# Designing a minibinder against an EthD family reductase

The target is an EthD family reductase from an unclassified Arthrobacter.

Target sequence: MHTLVVLYGHPLDHDAFRRHYRDVHLPLVRNIPGIRAFRQSQRLSSPEGQAPFFALFEADFDDEPAMQEAMTTAEGQLANADIPNFASGGVTVFTYGT

Starting binder: SVEVERLTEEEIAEFLRKQGLEEVAEKFLEAVKEGILYNYVLVKIGNAVYIFAKTSNGSIPLIQIKDGKHVIFVLKLKQ

The two are predicted to dock like this:
């Protein structure tokens, strides 16, 4: 199994981020072929102040080639292209195998 | 730039000890030994180090380490 992780920095407008993510971005992500499971949260907390990221997304794939194939599809490219429309705090992306 | 390292639980614990975080290292190893934490990885982002791990209840602990300080996050993930 191979996991894709997306960390979102704190956007300028939290409510705008949440609305676009729910109504536009997640539907695009759900169209991506080969996702075995995904998880997300916009409720990061820290006992010592503001959390370093605003939101987290993870997706599982069968293996690294399956993940790379998914990202090269039209659906994967559309989801990637949508990120600047809501992620004013930026993104950090990494992957790992399990 | 982002660097990802798949380390053993012992290598992660040693890294934590070198940061002066021995109690965190011991709790991490205990949680792994008991099957509470799994799918752990070390990620370097700029001058900070992060440890990602899943829990048996579907939450993901995120540990940030910067300048010898740590912050532990608990994420409630939804499908």
């Amino acid at each position: 199994m191979h996991t894709l992780v997306v960390l979102y920095g704190h956007p300028l407008d939290h409510d705008a981020f949440r609305r676009h993510y729910r109504d536009v971005h997640l539907p695009l992500v759900r169209n991506i072929p080969g996702i075995r499971a995904f998880r997300q949260s916009q409720r990061l907390s820290s006992p010592e102040g503001q959390a370093p990221f605003f939101a987290l997304f993870e997706a599982d794939f069968d293996d690294e080639p399956a993940m790379q194939e998914a990202m090269t599809t039209a659906e994967g490219q559309l989801a990637n292209a949508d990120i600047p429309n809501f992620a004013s705090g930026g993104v950090t992306v990494f992957t790992y195998g399990t | 730039s982002v660097e990802v390292e798949r380390l053993t639980e012992e290598e992660i614990a040693e890294f934590l000890r070198k940061q002066g975080l021995e109690e965190v290292a011991e709790k991490f190893l205990e949680a792994v030994k008991e099957g509470i934490l799994y799918n752990y990885v070390l990620v370097k982002i700029g001058n900070a180090v992060y440890i990602f791990a899943k829990t048996s209840n579907g939450s993901i602990p995120l540990i940030q380490i910067k300048d010898g300080k740590h912050v532990i996050f608990v994420l409630k993930l939804k499908q």

All structures and binding outcomes here are computational predictions, untested by experiment.

## p.Tyr50Asn + p.Leu77Glu

This variant is predicted to bind more weakly than the parent sequence, the starting binder. It replaces an aromatic in the binder's third strand and a loop leucine with polar side chains. Neither sequence docks convincingly, so there are no contacts to explain the difference.

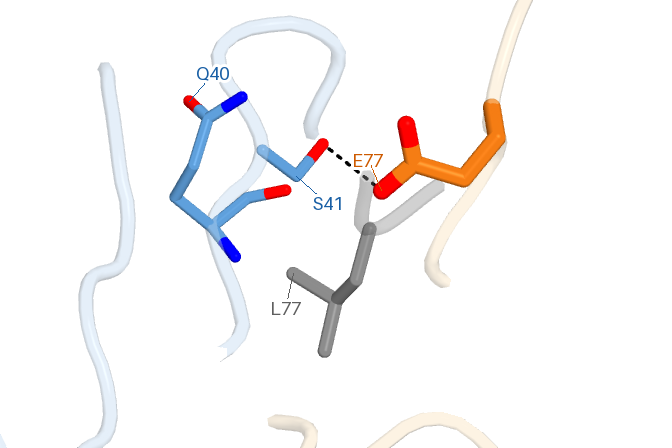
The p.Leu77Glu change near target Gln40 and Ser41, with the old binder superimposed on the new pose (old side chain gray, new orange, target residues blue). In every panel, a dashed line is a polar contact in that particular model; the text goes by what most predictions agree on, which may be fewer bonds.

## p.His70Asn

The computed outcome of p.His70Asn is essentially no change. One polar residue replaces another in the fifth strand, and the binder's placement stays uncertain.

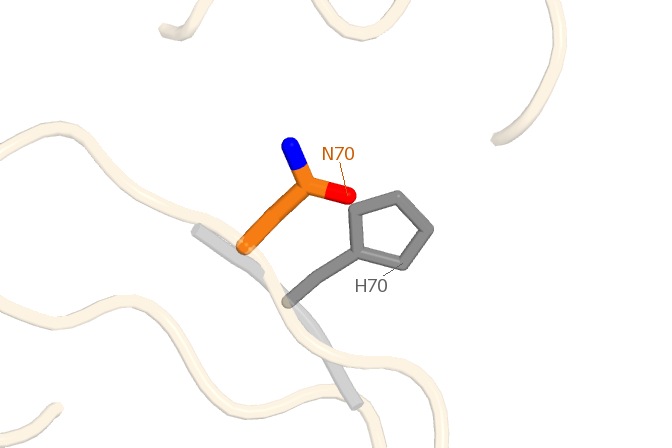
The p.His70Asn change, with no target residue near enough to draw.

## p.Val2Ile + p.Tyr50Arg + p.Lys78Glu

Together, these changes are predicted to be detrimental. They enlarge a first-strand side chain, put a cation in the third strand and reverse a loop charge, without producing a reliable pose.

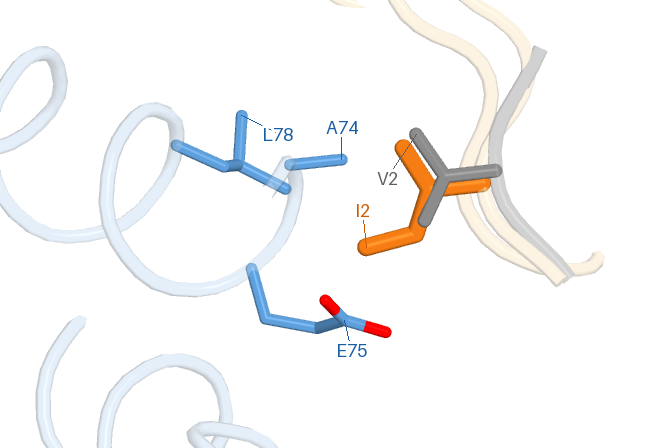
The p.Val2Ile change beside target Ala74, Glu75 and Leu78, with the old binder superimposed on the new pose.

## p.Val41Phe + p.Leu77Ser

I read this pair as a predicted loss. The second strand gains bulk and the loop loses a hydrophobic side chain, but with docking unresolved I cannot blame either.

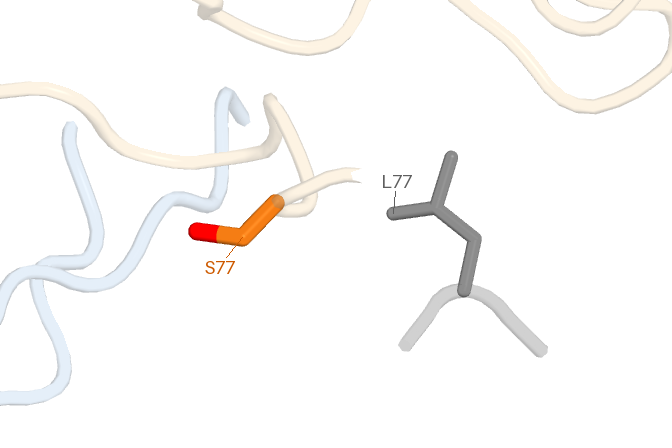
The p.Leu77Ser change, with the old binder superimposed on the new pose and no target residue within drawing range.

## p.Arg6Phe + p.Val71Ala + p.Leu77Lys

The calculations indicate that this combination disfavors complex formation. One loop trades a charge for a ring, another gains a charge, and the fifth strand loses bulk. Again there is no trustworthy interface to inspect.

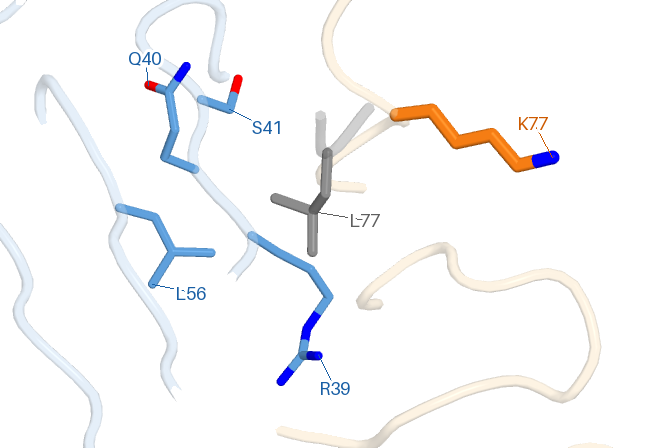
The p.Leu77Lys change with target Arg39, Gln40, Ser41 and Leu56.

## p.Leu75Arg

This variant is modelled as a weaker binder than the parent sequence. A fifth-strand leucine becomes charged, but the pose remains too uncertain to say why that hurts.

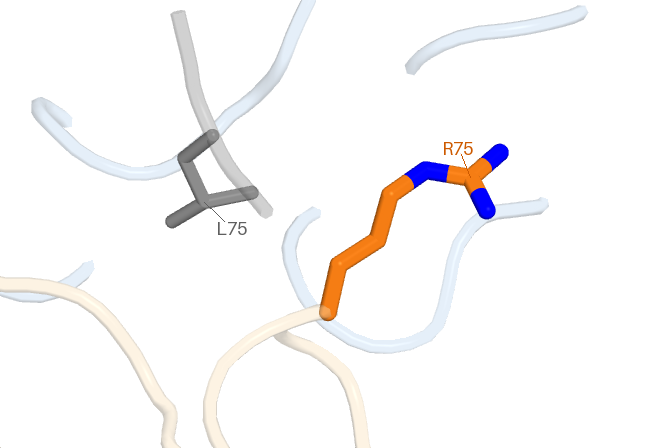
The p.Leu75Arg change, with the old binder superimposed on the new pose and no target residue close by.

## p.Phe52Trp + p.Phe73His

The predicted outcome of this pair is an improvement, and it becomes the parent sequence. Where the version with both phenylalanines has no settled placement, we now have a defined interface.

Binder Trp52, in the third strand, lies against target Val5, Leu7, Leu56, Phe94 and Tyr96 and hydrogen-bonds to target Glu58. An indole suits this hydrophobic sheet surface with an acid beside it, offering a broad face and an NH donor that phenylalanine lacks. Binder His73, in the fifth strand, rests against Ser46 and Pro52 of a target loop and hydrogen-bonds to the serine. Both look useful, but they arrive together and share the credit.

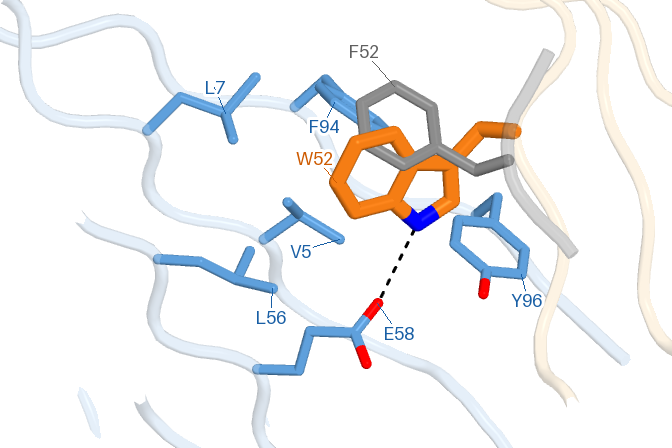
The p.Phe52Trp change among target Val5, Leu7, Leu56, Glu58, Phe94 and Tyr96.

## p.Asn39Gln + p.Lys76Ser + p.Leu77Gln

These loop changes are predicted to be severely detrimental. In the parent sequence, binder Asn39 leans on target Thr98, binder Lys76 grazes target Ser41, Arg43, Leu44 and Ser45, and binder Leu77 brushes target Arg39, Ser41 and Leu56. The variant no longer docks reliably, a larger effect than such light contacts explain.

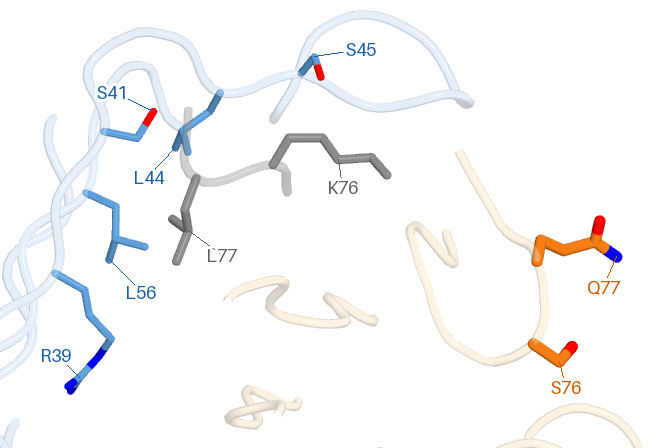
The p.Lys76Ser + p.Leu77Gln changes superimposed on the earlier pose, with target Arg39, Ser41, Leu44, Ser45 and Leu56.

## p.Ile72Met + p.Lys78Tyr

To my eye, this pair is a large predicted loss. Binder Ile72, in the fifth strand, only skims target Ser46, Pro47 and Glu48, and binder Lys78 skims target Ser41, yet the defined pose disappears. Losing a strand-favoring, beta-branched residue might matter, but the contacts do not settle it.

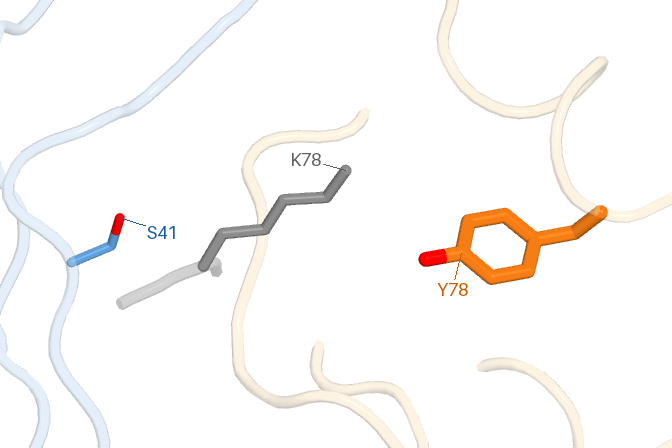
The p.Lys78Tyr change superimposed on the earlier pose, beside target Ser41.

## p.Asn39Thr

The calculations find p.Asn39Thr neutral toward complex formation. This binder loop residue shifts from target Thr98 to Tyr96, while binder Leu75 loses contact with target Leu44. Either small polar side chain seems acceptable, and the parent sequence keeps asparagine.

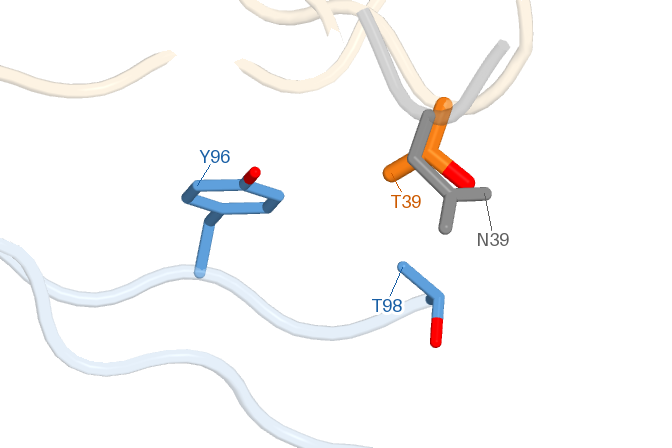
The p.Asn39Thr change with target Tyr96 and Thr98.

## p.His73Trp + p.Lys78Ser

This variant is predicted to bind about as well as the parent sequence and is not carried forward. Binder Trp73 spreads over target Ser45, Ser46, Gln50, Ala51 and Pro52 but gives up histidine's hydrogen bond to Ser46. Binder Ser78 hydrogen-bonds to the target Gln40 backbone, replacing lysine's glancing contact with target Ser41, and binder Ile60 reaches target Glu58. Perhaps the gains merely offset the lost bond.

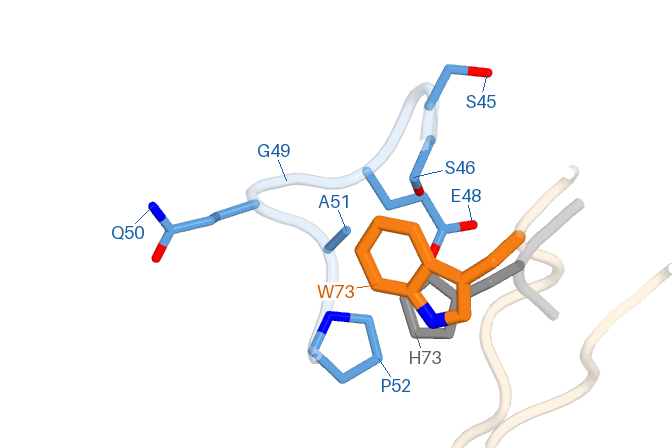
The p.His73Trp change along the target loop from Ser45 to Pro52.

## p.Lys76Trp

The modelled outcome of p.Lys76Trp is a loss. Lysine only grazes target Ser41 and Arg43 through Ser45, and with tryptophan the docking becomes uncertain. Serine here also belonged to a poorer variant, so a long, flexible, charged residue may suit this edge.

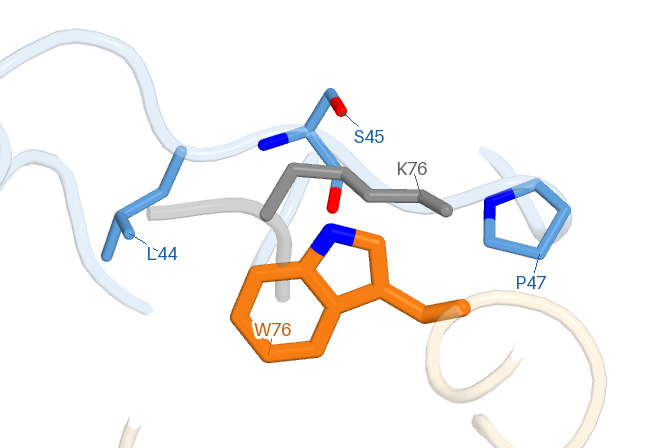
The p.Lys76Trp change superimposed on the earlier pose, near target Leu44, Ser45 and Pro47.

## p.Ile45Phe

Applied to this binder, p.Ile45Phe is predicted to be detrimental. The second-strand isoleucine sits against target Thr92, whereas phenylalanine leaves no dependable pose. I suspect the site prefers a compact, branched side chain.

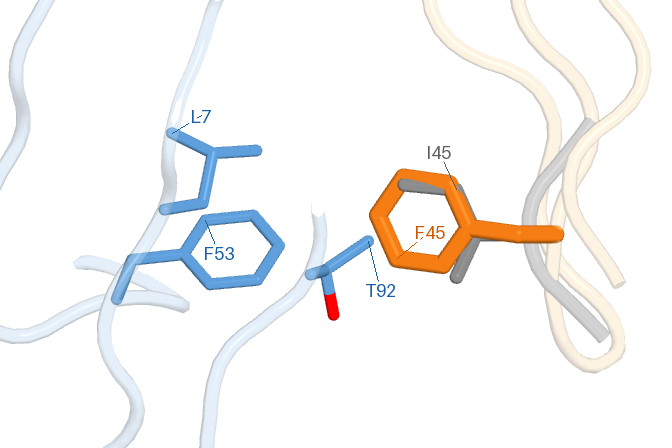
The p.Ile45Phe change with target Leu7, Phe53 and Thr92.

## p.Arg6Lys

I count p.Arg6Lys as a predicted gain, and it joins the parent sequence. The loop arginine brushes target Gly97 and Thr98, and lysine only Gly97, which hardly explains the result. Binder Tyr50 now meets target Pro52, so the slimmer cation may allow a better seating overall.

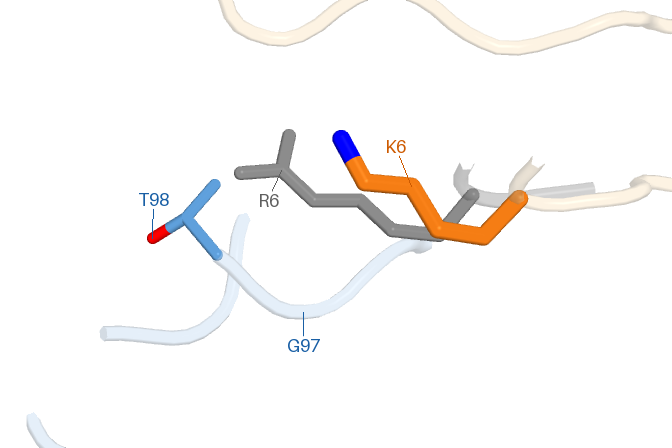
The p.Arg6Lys change near target Gly97 and Thr98.

## p.Lys54Gln

The calculations indicate that p.Lys54Gln strongly favors complex formation, and it is kept. The third-strand lysine puts a positive charge close to target Arg39. Glutamine removes that pairing and hydrogen-bonds to target Thr3, while binder Asn39 gains a backbone hydrogen bond with target Tyr96. Relieving repulsion while keeping a polar group is the likely explanation.

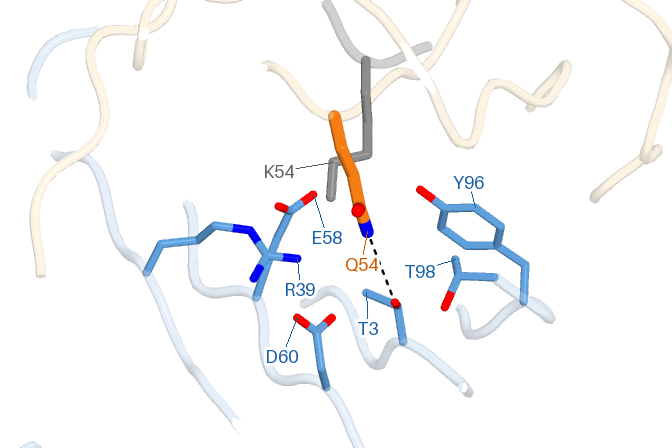
The p.Lys54Gln change with target Thr3, Arg39, Glu58, Asp60, Tyr96 and Thr98.

## p.Pro61Glu + p.Gln64Glu + p.Val71Lys

This variant is predicted to bind more strongly and becomes the parent sequence. In the binder's fourth strand, position 61 makes no persistent contact either way, and position 64 still just brushes target Pro52. In the fifth, Val71 lay against target Pro47, whereas Lys71 lies along target Glu48, a plausible charge match.

Binder Val2, Trp52 and Ile60 pick up target Thr92, Phe53 and Glu58, respectively. Meanwhile binder Lys6, Asn39 and Gln54 lose their respective hydrogen bonds to target Gly97, Tyr96 and Thr3. The interface adjusts broadly, and no single change can claim the gain.

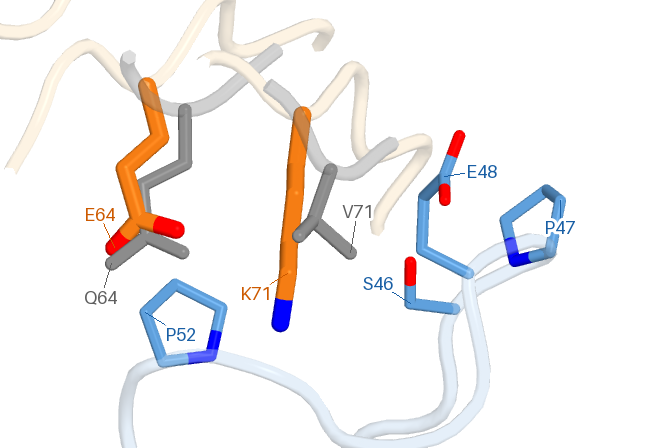
The p.Val71Lys + p.Gln64Glu changes with target Ser46, Pro47, Glu48 and Pro52.

## p.Ile45Met + p.Leu77Ile

The computed outcome of this pair is a large loss. Binder Met45 keeps isoleucine's contacts with target Phe53 and Thr92 and adds Leu7 and Phe94. Binder Ile77, like leucine, meets target Arg39, Gln40 and Leu56. However, binder Tyr50 loses target Pro52 and binder Trp52 loses target Phe53. The longer methionine may displace these aromatics, consistent with the phenylalanine result, though the change at 77 could contribute.

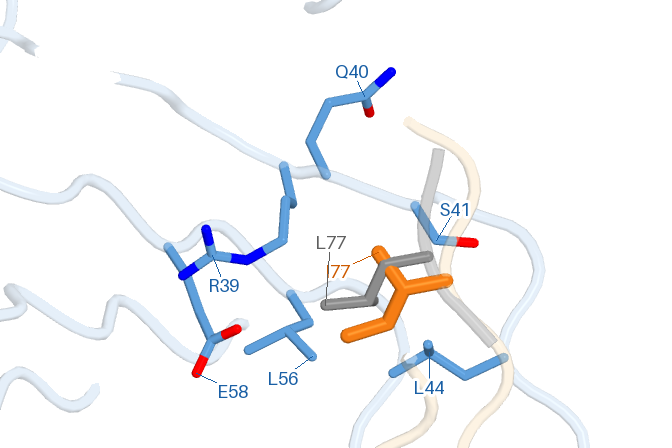
The p.Leu77Ile change with target Arg39, Gln40, Ser41, Leu44, Leu56 and Glu58.

## p.Gln54Leu

This change is predicted to be detrimental. Binder Gln54, now hydrogen-bonded to target Tyr96, gives way to a leucine resting against target Arg39. Binder Leu75 gains target Leu44, but binder Val2 loses target Thr92 and binder Trp52 loses target Tyr96. Since lysine also fares worse, I infer that this site wants both neutrality and hydrogen bonding.

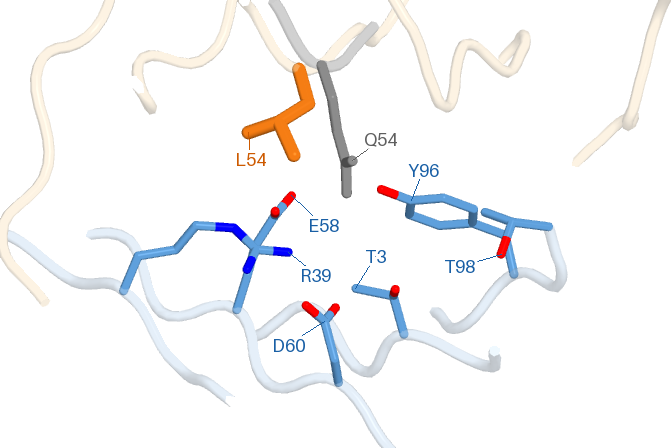
The p.Gln54Leu change with target Thr3, Arg39, Glu58, Asp60, Tyr96 and Thr98.

## What the predictions favor

The best design carries p.Arg6Lys + p.Phe52Trp + p.Lys54Gln + p.Pro61Glu + p.Gln64Glu + p.Val71Lys + p.Phe73His. It has a confidently modelled interface and is predicted to bind far better than the start.

Final binder: SVEVEKLTEEEIAEFLRKQGLEEVAEKFLEAVKEGILYNYVLVKIGNAVYIWAQTSNGSIELIEIKDGKHKIHVLKLKQ

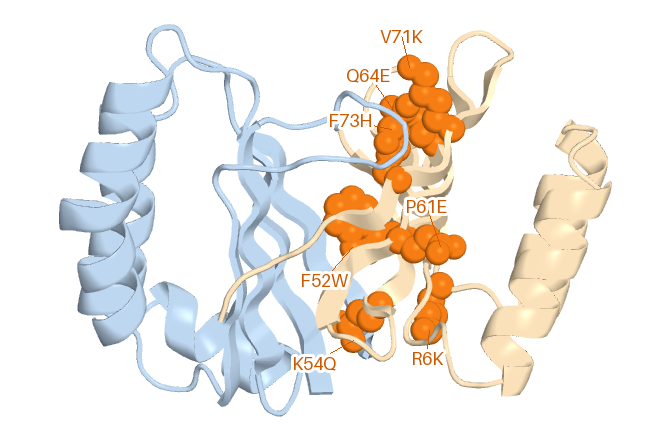
The final complex, with the target pale blue, the binder pale orange and side chains that differ from the start as orange spheres.

The predictions favor a hydrophobic center built around tryptophan at binder position 52, covering target Val5, Leu7, Phe53, Leu56, Phe94 and Tyr96 and hydrogen-bonding to target Glu58. Around it, binder Val2, Val4, Val41, Val43 and Ile45 lay compact, branched side chains over target Thr92, Phe94 and Tyr96, while binder Tyr50 covers target Pro52 and Phe53.

At the margins, they favor a neutral hydrogen-bonding residue at binder position 54, a ring such as histidine at 73 against target Ser46 and Pro52, lysine over arginine at 6, and possibly a cation at 71 near target Glu48. The binder's tail holds on through Leu77, against target Arg39, Gln40 and Leu56, and a backbone hydrogen bond from Lys78 to target Gln40.

They argue against positive charge or leucine at binder position 54, phenylalanine and probably methionine at 45, and tryptophan at 76. Every variant replacing binder Leu77 also fares worse, although always alongside other changes, so I would leave it in place.